Notes on an antibody Fv against a phage tail tube assembly chaperone

The surface covered here is one helix of the target, from R22 to N35, with the loop residues just after it and a charged stretch near the C-terminus that includes K107 and E110. The target is a phage tail tube assembly chaperone from Limosilactobacillus, possibly only one domain of it. The structures and binding outcomes below all come from a prediction model; none is a laboratory measurement.

Target sequence: MEIYVKLFDKKFNVNVTNKVFRETMLAQKAFAEMNNTAGKSDAEIFDTSIAANKQAVNYLKDTLKLTKKQTDALDNMDFDETMSTANYVCYRAMGMSDEQIEAEKEKVAEDPKK

The binder is an antibody Fv, numbered sequentially along each chain.

Starting design, heavy and light chains: VH: QVKLVQSGAEVKKPGASVKVSCKASGYTFTKHDMAWVRQAPGQGLEWIGEIYPKFQITNYAQKFQGRATMTADTSTSTVYMELSSLRSEDTAVYYCARLPSREDYEMVWGQGTTVTVSS VL: DIQMTQSPSSLSASVGDRVTITCQASQDIVDRLNWYQQKPGKAPKLLIYYADLLQSGVPSRFSGSGSGTDYTFTISSLQPEDIATYYCQQFFMKPYTFGGGTKVEIK

The two are predicted to dock like this:
Amino acid sequence: MEIYVKLFDKKFNVNVTNKVFRETMLAQKAFAEMNNTAGKSDAEIFDTSIAANKQAVNYLKDTLKLTKKQTDALDNMDFDETMSTANYVCYRAMGMSDEQIEAEKEKVAEDPKK
Amino acid sequence: QVKLVQSGAEVKKPGASVKVSCKASGYTFTKHDMAWVRQAPGQGLEWIGEIYPKFQITNYAQKFQGRATMTADTSTSTVYMELSSLRSEDTAVYYCARLPSREDYEMVWGQGTTVTVSS
Amino acid sequence: DIQMTQSPSSLSASVGDRVTITCQASQDIVDRLNWYQQKPGKAPKLLIYYADLLQSGVPSRFSGSGSGTDYTFTISSLQPEDIATYYCQQFFMKPYTFGGGTKVEIK
């Protein structure tokens, strides 16, 4: 499938193999763990955020088949934009259209704790 | 505090319908899916379906398709589950459950509503 | 529909014992699995989500493991208050089916 990635202002060809599908599902699990902060100490929250960011970066590298130049550029990009981009690519890899993703964002955006 | 309060026990005859309510408080009603799960006496848990209240988007297990109807009233923060053409096998405790979201991963259950179907 | 085969259906163990319950899914569910505790007359309580993530406020003696189709729930040291029925539930695809349950008793 072809995915436009705003972070790079470029279209990427993504082949959703069994490996990409599993990596997508496991990235989503890591993001769920990061976002579930209830009952965690500050150190735990920090550690899960670092782990989730590492997973997002590796997921983007592998799934988009980033060049070394693009991969190095990720190290200097905004944390929140990187996580948002990884999540977007996850949704596209799961077969969601841009319209479906926008509907999902609307569902989340109405939560006062976002 | 998040709270789900269900309507009281119901006794029905076969062929009738029942409508169970689940009133939500302590959170933004429109931002979480609400599931319905039932448990027959001495049996396990059975997923009936769910509703996303903002858009009234519903999903039902195939077993209940055509008999179960879920609706949401956002003005009262209340979800309803109606089950028609009741049979003795529908005798169960019916639970509503607020599903986790990205913003709040706590799952919250109602107290349960006993529905008895007897001739 | 995804069938969830839970084993055993019941067990008895002594206080302090390690208890293990298994769930097998009819297809790969990629860690989309919850574990619930239900005490008599009460609503179920979520203990573990995404197969191995401990819900807030749940004692650390509870844990989950597994991947693919095979998942395991463990109580490392059984306590008297752990008498309950335990259920797995997959959330990979609707309907979000439950396992048949495991009744845990103290002998």

In the starting model, the light chain lies along the helix. Its D28 pairs with the target's R22, its D31 and D52 with K29, and its F92 rests on F21. The heavy chain reaches the charged stretch, D33 pairing with K107 and K54 with E110, while its Y105 covers A32, N35 and N36. This design is the first incumbent.

The first variant carries two light-chain replacements in CDR-L2, Y50I and D52N. In their presence, binding to the target is predicted to be severely diminished, and the incumbent stays. Y50 lies on the target's K29 and A32 and bonds to K29 through its backbone; D52 forms a salt bridge with K29. The variant has no reliably modelled pose, so its contacts cannot be compared. Losing the negative charge opposite K29 is a likely part of the trouble.

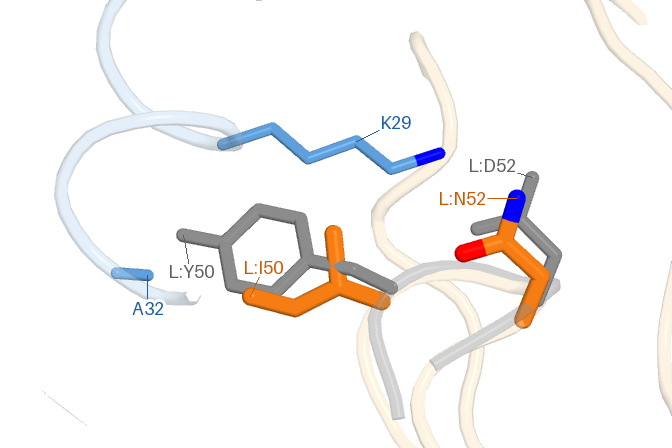
Light Y50I and D52N laid onto the earlier design's pose, with target K29 and A32; old side chains are gray, new ones orange and target residues blue. Here and below, any dashes link polar atoms that lie close in one sampled model; only those that persist from model to model count as bonds in the text.

Next come heavy R102Q and D104L, both in CDR-H3, with light R32Q in CDR-L1. Note re this trio: it is predicted to improve affinity for the target, and it becomes the incumbent. Heavy R102 only grazes the target, whereas Q102 hydrogen-bonds to Q28, N35 and N87, sits against F31 and A32, and adds a backbone bond to N36. Glutamine, polar but uncharged, probably suits these amides better. Heavy L104 just brushes N36, and light Q32 keeps the old contacts with M25. The whole pose shifts, so the credit cannot be divided.

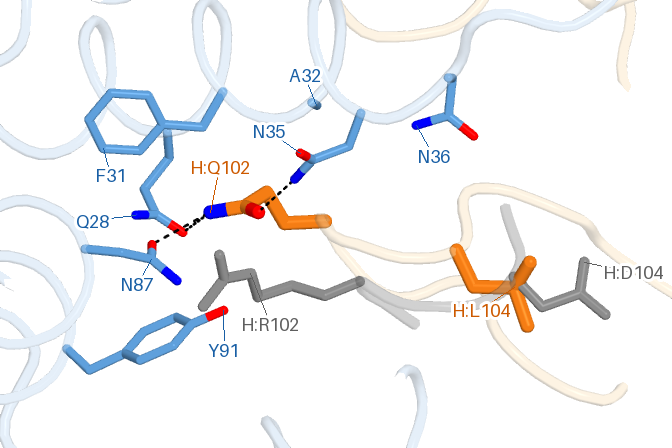
Heavy R102Q and D104L, with the old binder laid onto the new pose, near target Q28, F31, A32, N35, N36, N87 and Y91.

Now, when it comes to heavy Q102L combined with light Q32N and F92L, predicted binding gets much worse, and the incumbent stays. Heavy L102 gives up the polar network and turns to the target's Y91 and M94, with a backbone bond to E104. Light N32 loses its side-chain bond to the backbone of M25. Light L92, in CDR-L3, still rests on F21 and M25 as F92 does. The lost polar bonds plausibly matter most, though the three replacements are not separated here.

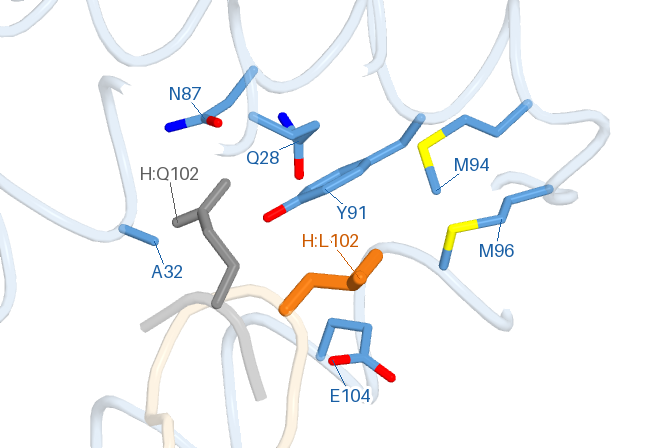
Heavy Q102L near target Q28, A32, N87, Y91, M94, M96 and E104.

Heavy E103I and Y105A alter two more CDR-H3 positions. With both in place, binding to the target is predicted to be far weaker than for the incumbent, which is kept. E103 lies against V108 and Y105 makes a backbone bond to N36; neither new residue holds a steady contact. The salt bridges from heavy K31 to E110 and heavy D33 to K107 vanish too. The loop seems to lose its hold, but the pair does not show which replacement is responsible.

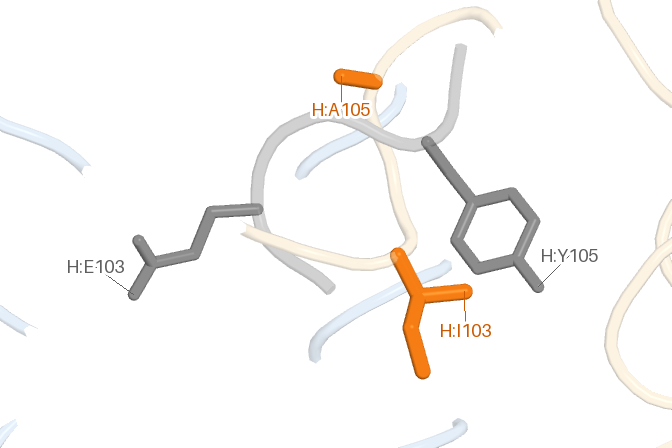
Heavy E103I and Y105A, with the old binder laid onto the new pose; no target residue is close enough to be drawn.

Heavy H32E in CDR-H1 joins light Q32N in CDR-L1 and light S56I in CDR-L2. Together they yield a binder predicted to grip the target far less firmly than the incumbent, which remains. Heavy H32 sits on K107, light Q32 bonds to the backbone of M25, and light S56 merely grazes A38. No dependable pose emerges for the variant. A glutamate near K107 should be tolerable on charge alone, so the contacts leave the fall unexplained.

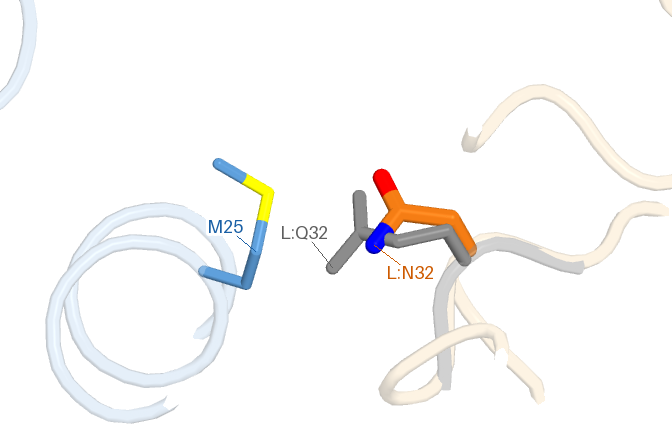
Light Q32N laid onto the earlier design's pose, with target M25.

Two changes are made to the light chain: D31R in CDR-L1 and D52Y in CDR-L2. The predicted outcome for binding is a steep decline, and the incumbent stands. Both aspartates form salt bridges with the target's K29. The variant's pose is not reliable, but the likely reason is charge: arginine would repel that lysine, and tyrosine cannot replace the lost negative charge.

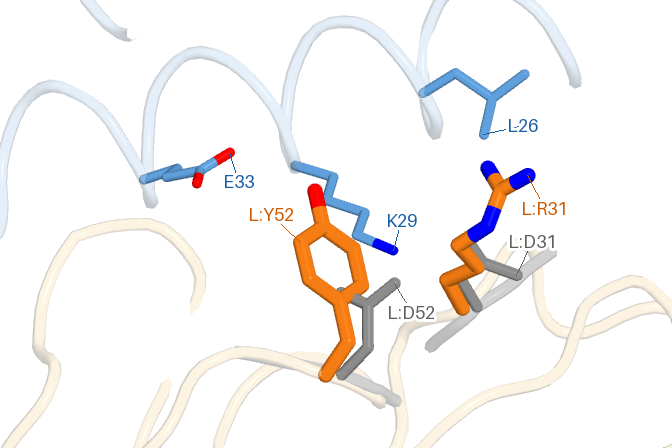
Light D31R and D52Y laid onto the earlier design's pose, with target L26, K29 and E33.

Light F92L, in CDR-L3, is now tried alone. In its presence, binding to the target is predicted to be enhanced, and the variant becomes the incumbent. Both phenylalanine and leucine rest on F21 and M25, so this greasy patch accepts either. The one listed gain is elsewhere, where heavy S101 settles against K107. These contacts hardly account for the improvement.

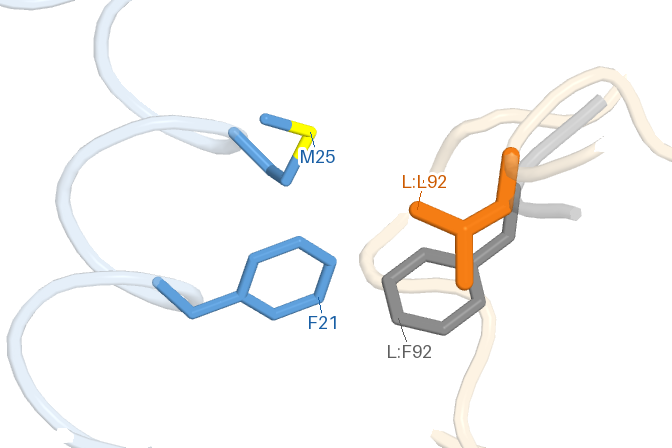
Light F92L near target F21 and M25.

Light D31P is also a single replacement, in CDR-L1. Note re D31P: it is predicted to weaken affinity for the target greatly, so it is dropped. P31 still touches L26 but loses both the packing and the salt bridge with K29. Across the interface, heavy Q102 loses its bonds to N35 and N36, and heavy Y105 its backbone bond to N36. Removing the charge opposite K29 is the simplest explanation.

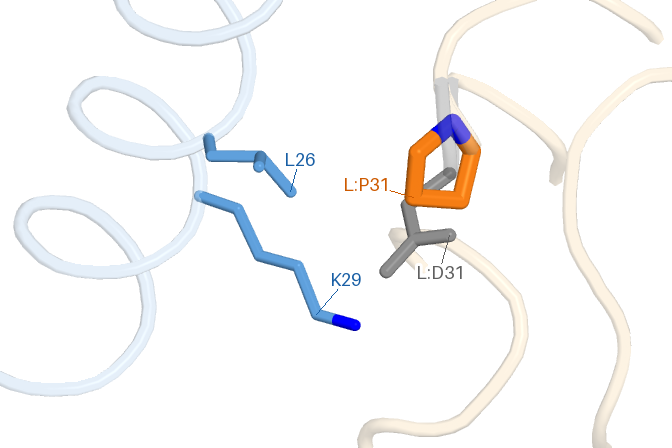
Light D31P near target L26 and K29.

Now, when it comes to heavy Y27T, in CDR-H1, with light M93L, in CDR-L3, predicted binding gets much worse, and the incumbent holds. Heavy Y27 only brushes E110, and T27 only brushes P112. Light position 93 has no steady contact either way. Heavy H32 does lose its packing on K107, yet so little changes that the contacts do not explain the size of the drop.

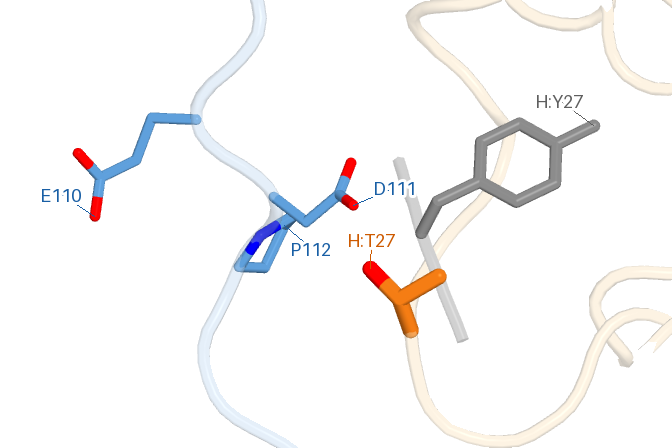
Heavy Y27T near target E110, D111 and P112.

Heavy E103R, in CDR-H3, is paired with light Y49F, a framework residue beside CDR-L2. With these in place, binding to the target is predicted to be stronger than for the incumbent, and the pair is carried forward. Heavy E103 bonds to N35 and lies on V108; R103 keeps V108 and adds K105. Light F49 loses the tyrosine's hydroxyl and still only grazes N36. Arginine beside a lysine is no obvious charge match, so the reason for the gain stays open.

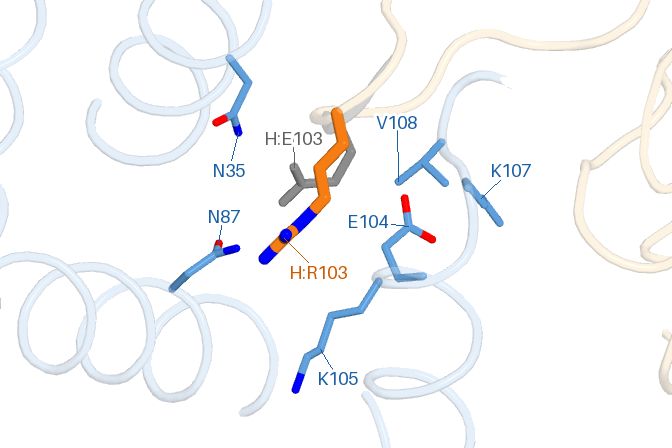
Heavy E103R near target N35, N87, E104, K105, K107 and V108.

Heavy G26F in CDR-H1, heavy Y52G in CDR-H2 and light L53R in CDR-L2 come together. They yield a binder that, compared to the incumbent, is predicted to grip the target far less firmly, and they are set aside. G52 loses the tyrosine's packing on A103 and K107. Light R53 gains a salt bridge with E33 but brings like charge close to K29. The pose shifts, and heavy Y27 and T28 lose E110. The missing tyrosine ring may contribute, but the trio hides each share.

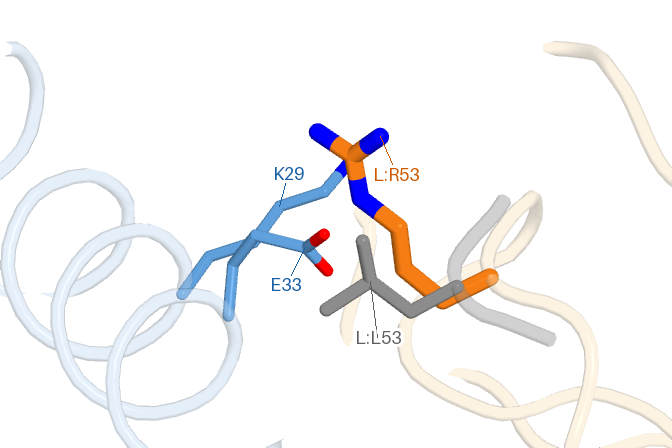
Light L53R near target K29 and E33.

Three changes are made to the light chain: D28L in CDR-L1, Y50F in CDR-L2 and L92D in CDR-L3. The predicted outcome for binding is a marked decline, and the incumbent stays. L28 loses the salt bridge with R22, and D92 barely meets F21 and M25, while F50 keeps every contact of Y50. A charged group against a greasy patch, and a greasy one opposite an arginine, are both plausible faults.

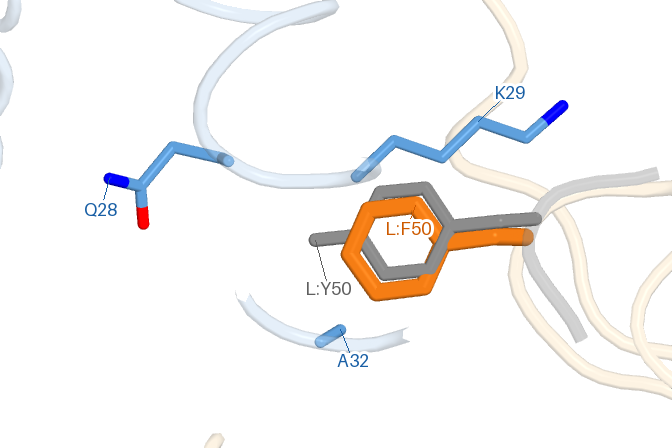
Light Y50F near target Q28, K29 and A32.

Heavy Y105Q, in CDR-H3, stands alone. In its presence, binding to the target appears unaffected in the prediction, and the incumbent is retained. Y105 offers a backbone bond to N36; Q105 instead uses its side chain to bond to N36 and to the backbone of A32. Meanwhile heavy Q102 trades bonds between N35 and N36, and heavy R103 leaves K105. Gains and losses plausibly cancel.

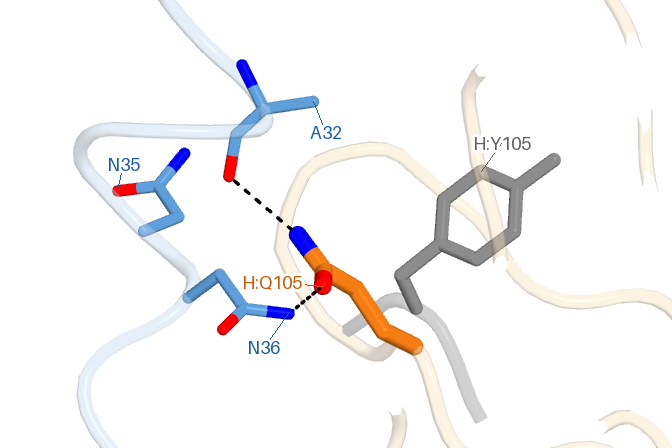
Heavy Y105Q near target A32, N35 and N36.

Note re heavy L104I in CDR-H3, light D28W in CDR-L1 and light L92F in CDR-L3: together they are predicted to weaken affinity for the target greatly, and the incumbent stays. I104 keeps V108 and A109 and adds K107, and F92 keeps F21 and M25. W28 lies on R22 but cannot form the aspartate's salt bridge, a likely cost. Heavy T28 and S101 also lose bonds to E110 and K107.

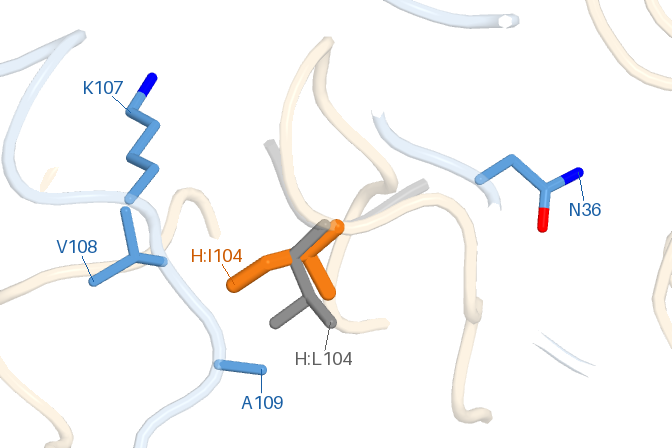
Heavy L104I near target N36, K107, V108 and A109.

Now, when it comes to heavy K31G in CDR-H1 with heavy Y105N in CDR-H3, predicted binding gets much worse, and neither is kept. K31 packs on the acidic E106; G31, with no side chain, only grazes K107. N105 replaces the backbone bond to N36 with a side-chain one. Since the contact with N36 survives, losing the lysine looks the likelier cause, though the pair cannot prove it.

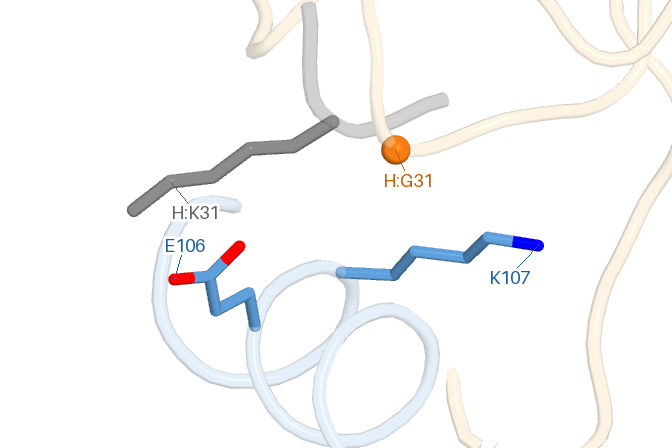
Heavy K31G near target E106 and K107.

Heavy S101T, Q102L and R103I rewrite three neighbors in CDR-H3. With them in place, binding to the target is predicted to be far weaker than for the incumbent, which stays. T101 loses the side-chain bond to the backbone of K107. L102 keeps F31 and A32 but loses every hydrogen bond, including those to Q28, N35, N87 and Y91. I103 keeps V108 but not K105. Lost polar bonding is the likely theme.

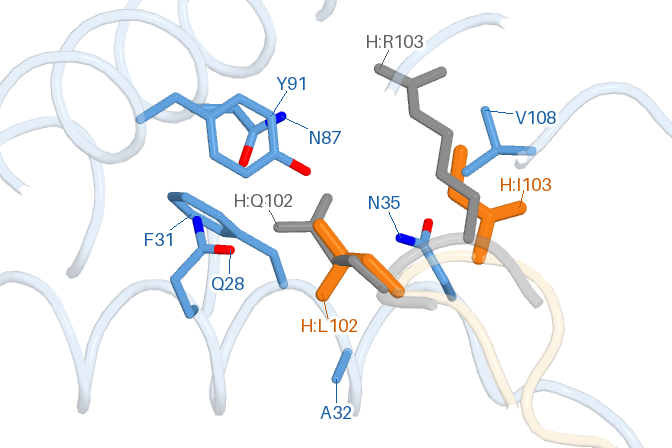
Heavy Q102L and R103I near target Q28, F31, A32, N35, N87, Y91 and V108.

The overall best is therefore the design that first carries heavy E103R and light Y49F, along with heavy R102Q and D104L and light R32Q and F92L. It is predicted to bind far better than the starting design, with a confidently modelled interface.

Final design, heavy and light chains: VH: QVKLVQSGAEVKKPGASVKVSCKASGYTFTKHDMAWVRQAPGQGLEWIGEIYPKFQITNYAQKFQGRATMTADTSTSTVYMELSSLRSEDTAVYYCARLPSQRLYEMVWGQGTTVTVSS VL: DIQMTQSPSSLSASVGDRVTITCQASQDIVDQLNWYQQKPGKAPKLLIFYADLLQSGVPSRFSGSGSGTDYTFTISSLQPEDIATYYCQQFLMKPYTFGGGTKVEIK

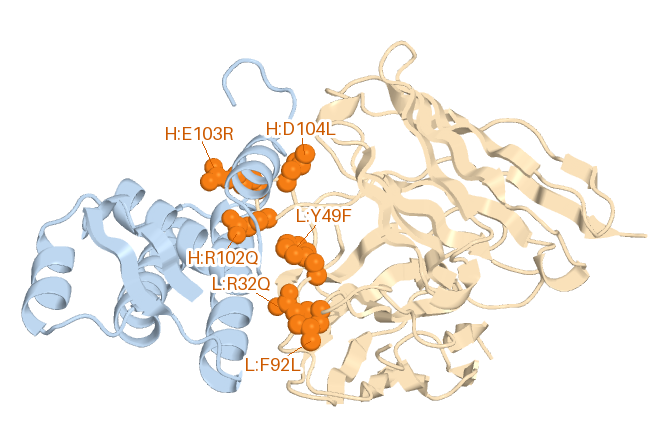
The whole final complex, with the target pale blue, the binder pale orange and the side chains that differ from the start as orange spheres.

What the predictions favor is a binder that matches this target's charges and fills its small greasy patches. On the light chain, they favor a negative charge at position 31, facing K29; the proline variant shows this alone. Aspartates at 52, also facing K29, and at 28, facing R22, look similarly valuable, though their replacements were tested only in company. Position 92 wants a greasy side chain on F21 and M25: leucine is preferred over phenylalanine in the direct comparison, and aspartate appears in a losing trio.

On the heavy chain, glutamine at 102 reaches the amides and F31 and A32 together, and both variants that put leucine there fall far behind, each with other replacements. Lysine at 31, near E106, and tyrosine at 52, on A103 and K107, also seem worth keeping, with the same doubt. Position 105 tolerates glutamine as well as tyrosine. Arginine at 103 arrives in a favored pair, so its own share is unknown. The main things to avoid are positive charge facing K29, loss of the aspartates that meet K29 and R22, and greasy replacements where the target offers polar partners.